Researcher: The target is a DUF7673 domain-containing protein from Marinobacter: MAARLAAQRMFIETELPVIRQRGQAALFRLLPVALSDTGQSSVVARFLLGLYNGKRFPMDMTELRRLDRALLVDCLAVLEMDHQPEMEIHLYVENGGTLFEELADRFQ

The starting minibinder is: QTLEEVLAEYEREFRDNPEYIAELRAAAERYAPLGGPDDPRGIRLLRQAFRSMKREFEAEEAQ

In silico complex, binder last:
Amino acid sequence: MAARLAAQRMFIETELPVIRQRGQAALFRLLPVALSDTGQSSVVARFLLGLYNGKRFPMDMTELRRLDRALLVDCLAVLEMDHQPEMEIHLYVENGGTLFEELADRFQ
Amino acid sequence: QTLEEVLAEYEREFRDNPEYIAELRAAAERYAPLGGPDDPRGIRLLRQAFRSMKREFEAEEAQ
Repeated sequence: MAARLAAQRMFIETELPVIRQRGQAALFRLLPVALSDTGQSSVVARFLLGLYNGKRFPMDMTELRRLDRALLVDCLAVLEMDHQPEMEIHLYVENGGTLFEELADRFQ
Repeated sequence: QTLEEVLAEYEREFRDNPEYIAELRAAAERYAPLGGPDDPRGIRLLRQAFRSMKREFEAEEAQ
């Protein structure tokens, strides 16, 4: 009990802030890719939309196999941050609701 | 303020870190088409991107 609580506090104090900062930086590296129109852009866009609204935008996880490694690593960083979120994914972005709905319109 | 001016601000702050400057420039290039060099939306998104990249950089250095 005591060892588990101490480990949890250590995680919250030392690792979680880094996870959140890496995730936010990764999100901003992914956004312009998602908004472009390359083959990998649609995979990144569906990944972000899946985090935004999984019921509207279910994600086929095998599509991540199509990403080059740098994009995959950034998706994983965003996912790790979103595991214990401070806020919804679009709220990290100024006018994010508008931006994510613009992104959604490209997929109908 | 233009995308070039925003980039120059961060390049001056991190002039001793060429790999980091290369990442800032890559981000600026990816954001430039989103509204052109003077479009407020592209500039605001780039500023957010640069702030988040700086926080990531500083957090990694603190470890």

Modeller: All structures and effects described here are computed predictions, not measurements.

Researcher: The first round swaps two residues in binder helix 3, p.Arg44Lys/p.Ala49Lys. Arg44 grazes target Glu94 and Asn95, and Ala49 rests on target Phe28. What happens?

Modeller: Predicted affinity decreases sharply, and no reliable pose emerges. A long, charged lysine may fit poorly against Phe28, though neither swap is isolated.

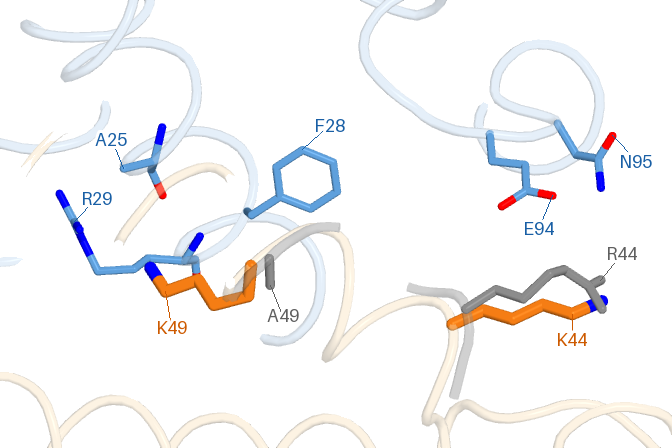
The swaps p.Arg44Lys/p.Ala49Lys on the earlier pose near target Phe28 and Glu94, with old side chains gray, new ones orange and target residues blue. Dashes in these pictures mark polar contacts in a single prediction; the text counts only contacts that most of the models share.

Researcher: And p.Gln48Thr? In helix 3, Gln48 lies against target Phe28, Val93 and Glu94 and hydrogen-bonds to the backbone of Tyr92 and Glu94.

Modeller: It badly underperforms in silico, with no dependable placement. Threonine is probably too short to reach that backbone.

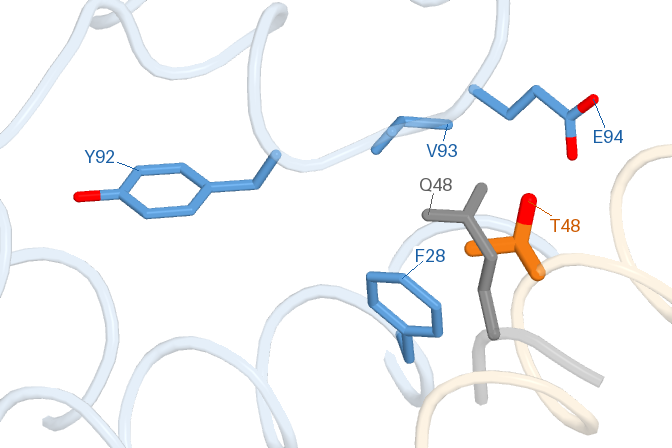
The swap p.Gln48Thr beside target Phe28, Tyr92, Val93 and Glu94.

Researcher: What about p.Arg55Lys, where the helix 3 arginine leans on target Gln21?

Modeller: Predicted binding is essentially unchanged, so the starting design stays. Lysine only brushes Gln21, while binder Ser52 picks up target Ala25. The arginine's contact seems dispensable.

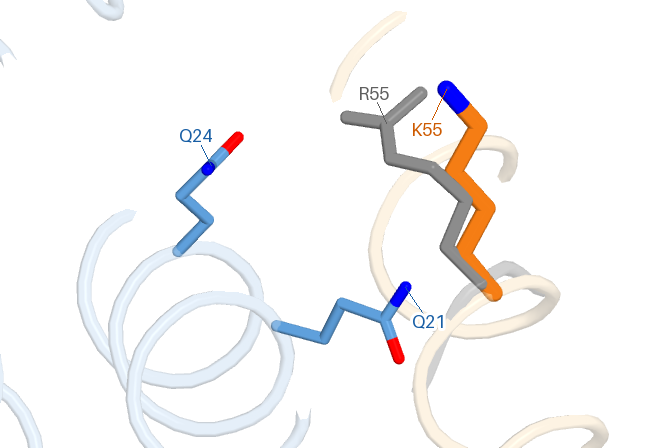
The swap p.Arg55Lys near target Gln21 and Gln24.

Researcher: Next is p.Leu45Phe/p.Gln48Lys/p.Glu56Tyr/p.Gln63Tyr. Leu45 meets target Leu99, Gln48 makes its backbone bonds, and terminal Gln63 touches target Val18. Glu56 lies on target Arg22 and Ala25 and forms a salt bridge with Arg29.

Modeller: The modelled interface deteriorates drastically, leaving no credible pose. Losing both the glutamine's amide and the glutamate's charge could explain it, but the four effects cannot be separated.

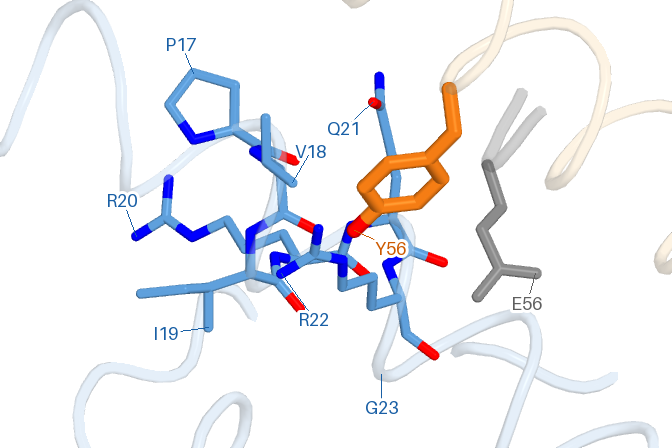
The swap p.Glu56Tyr on the earlier pose, near target Val18, Gln21 and Arg22.

Researcher: In helix 2, Arg30 covers target Pro32 and Val33. How does p.Arg30Ile fare?

Modeller: It is predicted to boost binding greatly and becomes the incumbent. Ile30 sits on target Pro32 and Leu35, a greasy patch that plausibly suits it. Binder Glu23 and Ser52 gain target Arg29 and Ala25 respectively, while binder Tyr31 loses its hydrogen bond to target Phe28, so the cause may not be purely local.

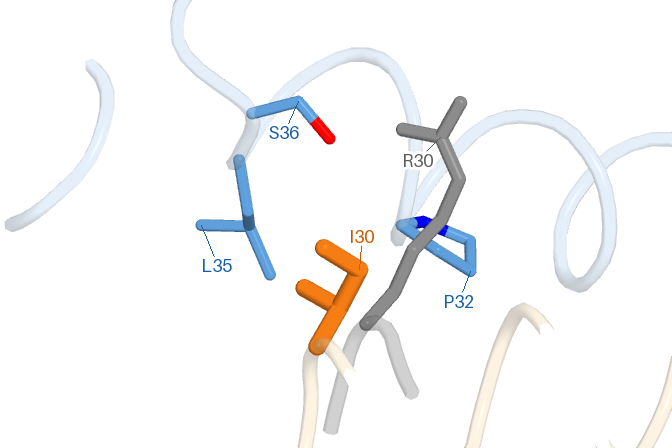
The swap p.Arg30Ile near target Pro32 and Leu35, with the old binder laid onto the new pose.

Researcher: Then p.Ala27Leu/p.Gln48Val/p.Arg55Lys/p.Glu56Arg? Ala27 touches target Pro32, Arg55 now hydrogen-bonds to target Gln21, and Gln48 and Glu56 keep their partners.

Modeller: This is predicted to bind far more weakly, and its placement is uncertain. Valine cannot make the glutamine's hydrogen bonds, and Arg56 would face two target arginines. Either could contribute.

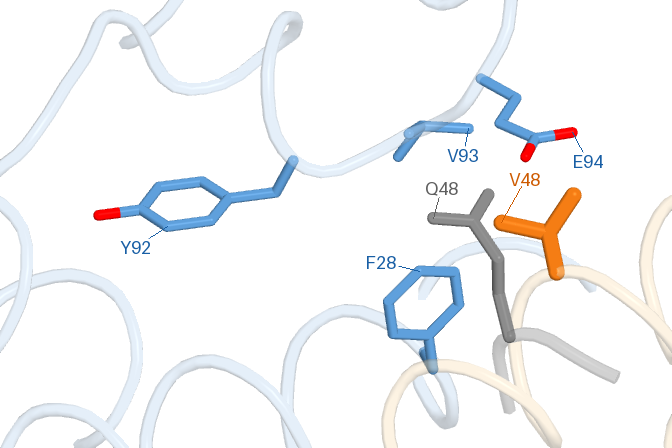
The swap p.Gln48Val beside target Phe28, Tyr92, Val93 and Glu94.

Researcher: Binder Leu45 now only skims target Phe28, Val93 and Glu94. What does p.Leu45Thr do?

Modeller: Predicted affinity decreases steeply, and no trustworthy pose remains. Such light contacts hardly explain that. Perhaps leucine shields this nonpolar area or steadies helix 3.

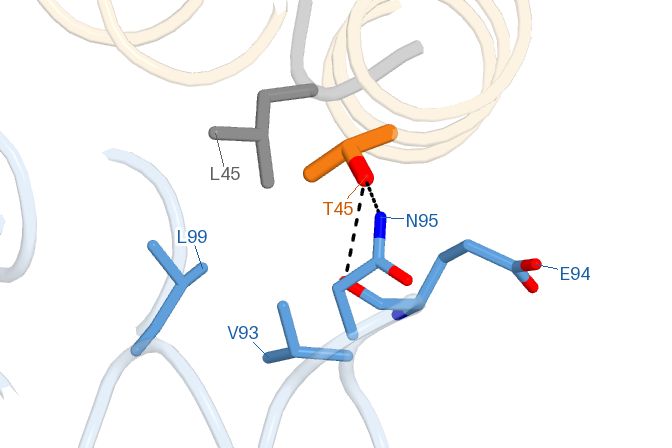
The swap p.Leu45Thr near target Val93, Glu94 and Leu99.

Researcher: Consider p.Ile30Arg/p.Leu34Ile/p.Pro37Lys/p.Ser52Ala. Ile30 sits on target Pro32 and Leu35. In the following loop, Leu34 grazes target Leu35 and Pro37 has no steady partner. Ser52, in helix 3, meets target Gln24 and Ala25.

Modeller: The modelled interface improves greatly, making this the incumbent. Arg30 returns to target Pro32 and Val33, Ile34 settles on Pro32, Ala52 keeps serine's partners, and Lys37 has none. Binder Tyr31 regains its hydrogen bond, and Gln48 adds one to target Glu94. Alanine may stabilize the helix, but no swap can take sole credit. Isoleucine at 30 is evidently not essential.

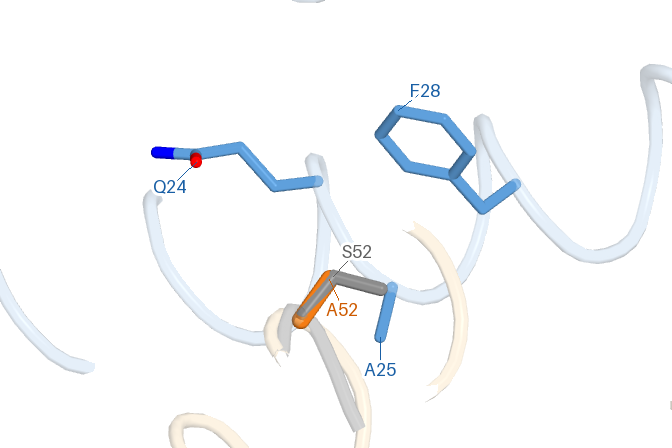
The swap p.Ser52Ala beside target Gln24, Ala25 and Phe28.

Researcher: What of p.Tyr31Glu/p.Arg41Tyr? Tyr31, in helix 2, rests on target Pro32 and bonds to the Phe28 backbone. Arg41, in helix 3, pairs with target Glu102.

Modeller: The pair is predicted to diminish binding severely, with no convincing pose. It gives up an aromatic ring on a nonpolar surface and a salt bridge, and either may matter.

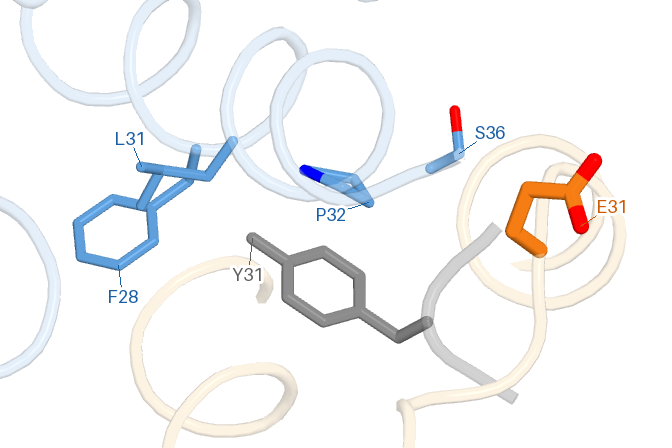
The swap p.Tyr31Glu on the earlier pose, near target Phe28, Leu31 and Pro32.

Researcher: How does p.Arg55Lys do on this incumbent, where Arg55 both touches and hydrogen-bonds to target Gln21?

Modeller: It performs about equally in silico and is not kept. Lysine scarcely reaches Gln21, while binder Arg44 gains a salt bridge to target Glu94. Again, arginine seems optional at 55.

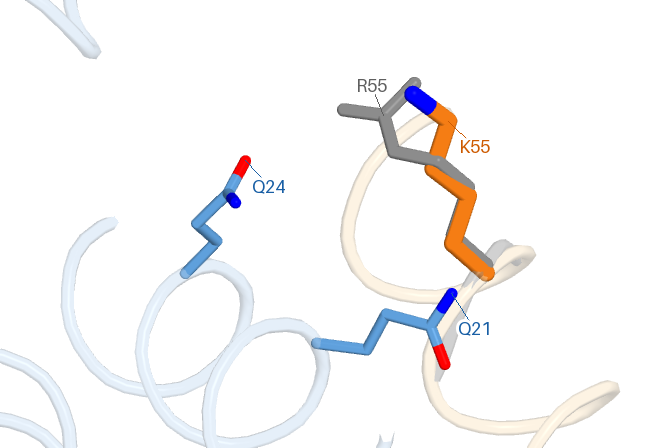
The swap p.Arg55Lys near target Gln21 and Gln24.

Researcher: And p.Ala49Arg/p.Ala52Glu? Ala49 faces target Phe28, and Ala52 faces target Gln24 and Ala25.

Modeller: Predicted affinity decreases dramatically, and the binder finds no reliable position. The helices probably sit too close here for these long, charged side chains.

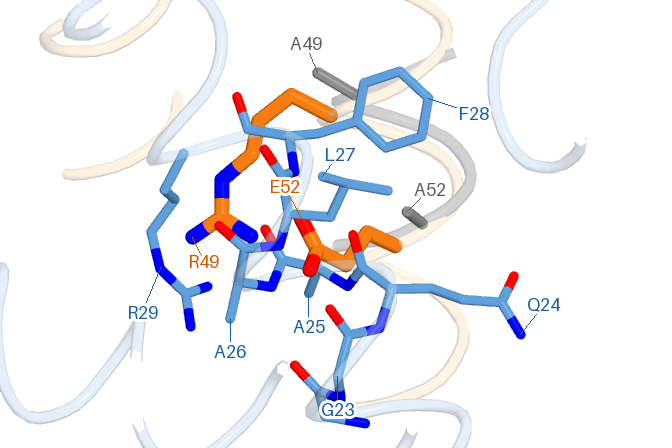
The swaps p.Ala49Arg/p.Ala52Glu on the earlier pose, near target Gln24, Ala25 and Phe28.

Researcher: Next comes p.Tyr31Trp/p.Ala59Ile. Tyr31 engages target Phe28 and Pro32, and Ala59, in helix 3, touches target Gln21.

Modeller: This plainly underperforms in silico. Trp31 keeps the backbone bond and spreads over target Phe28, Leu31 and Pro32, while Ile59 adds target Val18. However, binder Arg30 loses target Val33, Ala52 loses Gln24, and Gln48 loses a hydrogen bond to Glu94. The extra bulk may shift the binder.

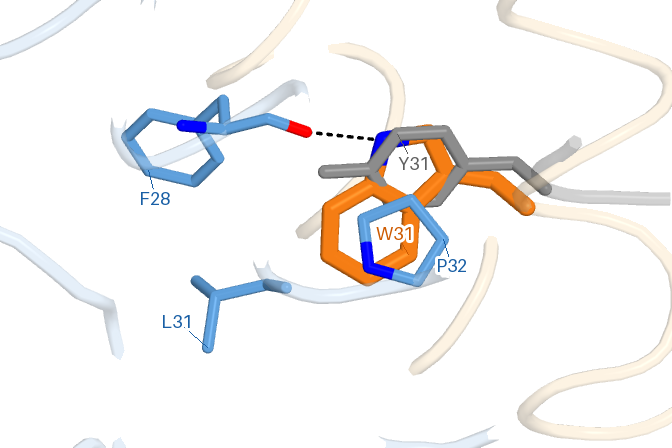
The swap p.Tyr31Trp beside target Phe28, Leu31 and Pro32.

Researcher: What about p.Glu56Ile/p.Glu60Asp? These helix 3 glutamates form salt bridges with target Arg29 and Arg22, respectively.

Modeller: The variant is predicted to bind much more weakly. Ile56 touches target Gln21 and Arg22, and the shorter Asp60 holds no steady contact. Both bridges vanish, which likely hurts against this positively charged patch.

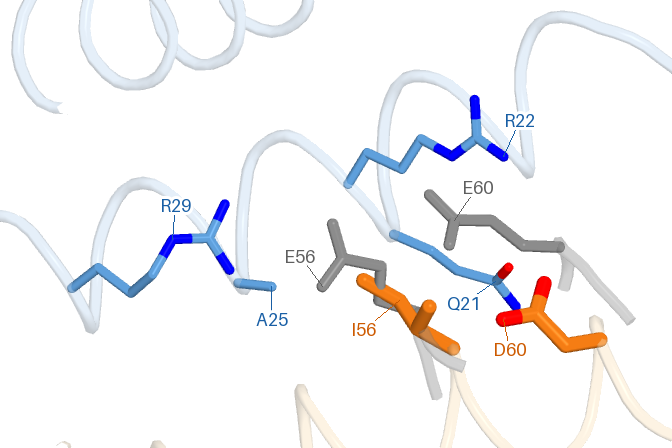
The swaps p.Glu56Ile/p.Glu60Asp near target Gln21, Arg22, Ala25 and Arg29.

Researcher: Take p.Arg44Met/p.Leu45Ala/p.Ala52Tyr/p.Glu56Asp. Arg44 brushes target Glu94, and Leu45 skims target Phe28, Val93 and Leu99. Ala52 meets target Gln24 and Ala25, and Glu56 bridges to target Arg29.

Modeller: The modelled interface deteriorates severely, and no pose is dependable. Tyrosine may crowd the target helix and aspartate may fall short of Arg29, though neither is tested alone.

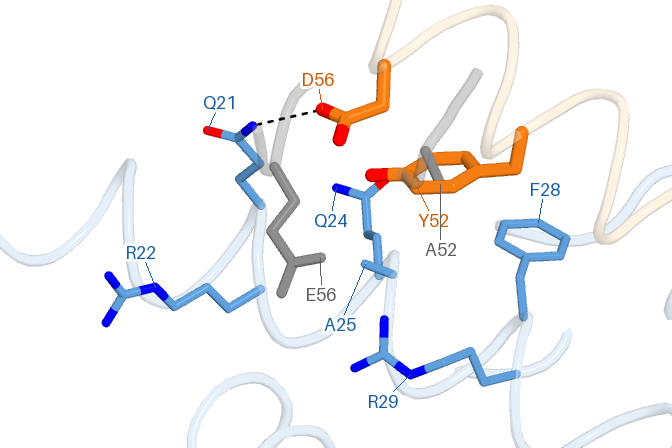
The swaps p.Ala52Tyr/p.Glu56Asp near target Gln24, Ala25 and Arg29.

Researcher: And p.Ala49Tyr by itself, replacing the methyl group on target Phe28?

Modeller: That is predicted to diminish binding clearly. Tyrosine lies across target Ala25, Phe28 and Arg29 and hydrogen-bonds to Arg29. Yet binder Arg30, Gln48 and Ala52 each lose a contact, suggesting that the ring props the helices apart.

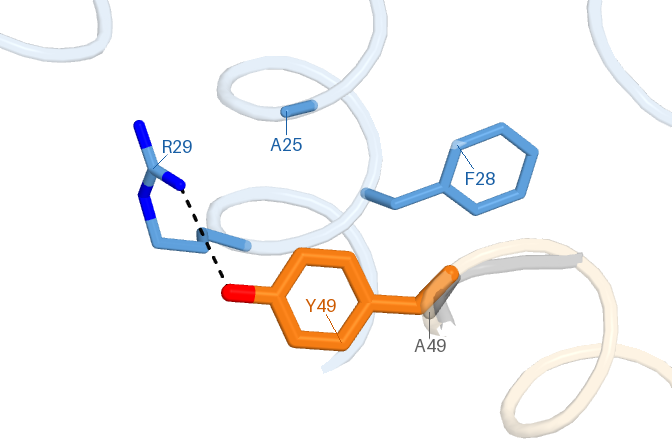
The swap p.Ala49Tyr beside target Ala25, Phe28 and Arg29.

Researcher: What does p.Leu45Phe do alone, given leucine's light touch on target Phe28, Val93 and Leu99?

Modeller: Predicted affinity decreases markedly. The ring presses on all three, plus target Leu31 and Pro32, but binder Gln48 loses a hydrogen bond to Glu94 and Ala52 loses Gln24. Filling this space may displace its neighbours.

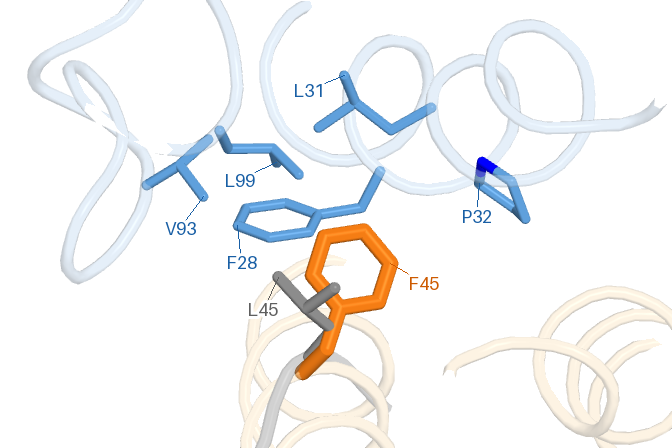
The swap p.Leu45Phe among target Phe28, Leu31, Pro32, Val93 and Leu99.

Researcher: How about p.Arg12Glu/p.Glu60Leu? Arg12, in helix 1, has no steady target partner, while Glu60 lies against target Arg22 and pairs with its charge.

Modeller: This clearly outperforms the incumbent in silico and replaces it. Leu60 rests on Arg22, presumably along its hydrocarbon stem, and binder Arg44 gains a salt bridge to target Glu94. Glu12 makes no steady contact, though it could act indirectly. Whichever swap helps, the bridge at 60 appears expendable.

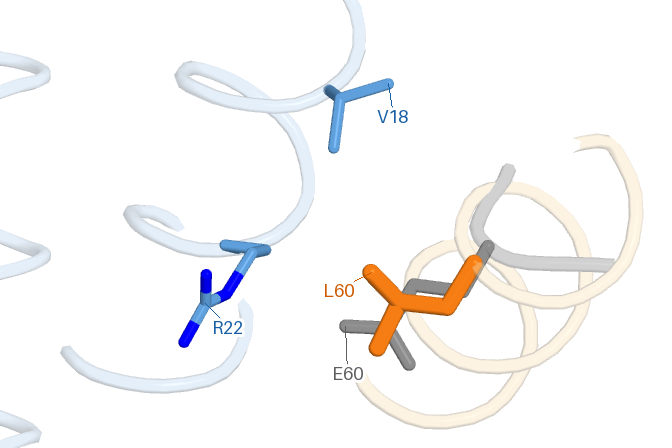
The swap p.Glu60Leu near target Val18 and Arg22.

Researcher: And p.Leu45Trp/p.Met53Ile? Leu45 skims target Phe28 and Val93, while Met53, also in helix 3, grazes target Ala25 and Arg29.

Modeller: Binding is predicted to be far weaker. Trp45 reaches target Leu31, Leu35, Val93 and Leu99 and bonds to the Glu94 backbone, while Ile53 remains marginal. Binder Tyr31 loses its packing on target Phe28, and Leu60 leaves Arg22. Bulk at 45 is again a suspect, though not isolated here.

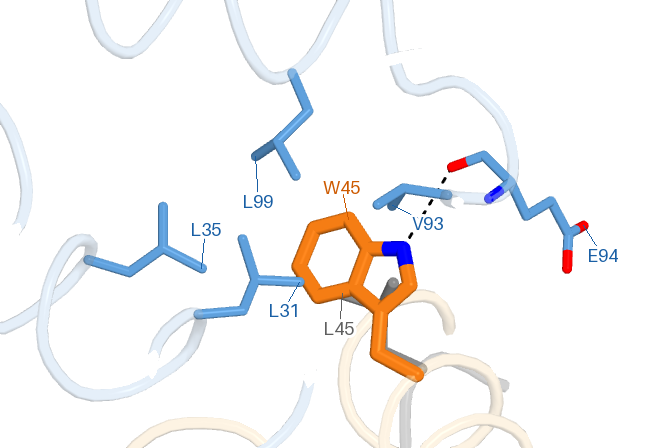
The swap p.Leu45Trp among target Leu31, Leu35, Val93, Glu94 and Leu99.

Researcher: Which design comes out best?

Modeller: The one carrying p.Arg12Glu/p.Leu34Ile/p.Pro37Lys/p.Ser52Ala/p.Glu60Leu. It has a confidently modelled interface and is predicted to bind far more tightly than the start: QTLEEVLAEYEEEFRDNPEYIAELRAAAERYAPIGGKDDPRGIRLLRQAFRAMKREFEALEAQ

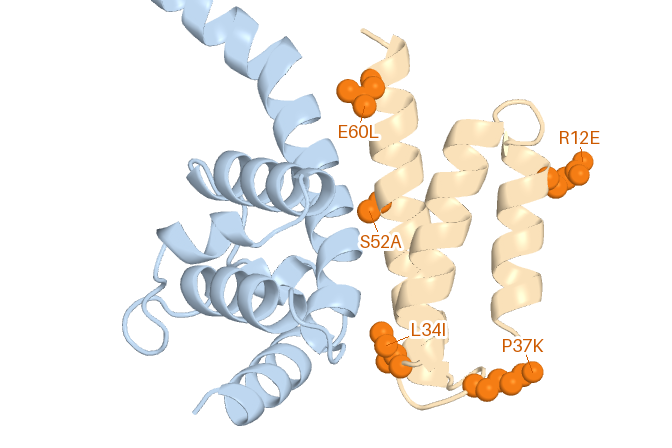
The final complex, with the target pale blue, the binder pale orange and side chains that differ from the start as orange spheres.

Researcher: What does this target want from a binder?

Modeller: The predictions favor close fit around target Phe28. That means glutamine at binder position 48 to reach the target's Glu94 backbone, alanines at 49 and 52, and leucine at 45, where both smaller and larger replacements fare poorly. Binder Tyr31 bonds to the Phe28 backbone and covers target Pro32 alongside Arg30 and Ile34.

Around that centre, the best design matches charges: binder Glu56 with target Arg29, Arg41 with Glu102, and Arg44 with Glu94, although these positions change only in combination. Position 55 accepts arginine or lysine, and 60 accepts leucine. The predictions argue against shortening Gln48, removing the Glu56 bridge, or putting bulk or charge at 49 and 52. Large aromatics that add contacts of their own repeatedly coincide with lost contacts elsewhere and weaker predicted binding.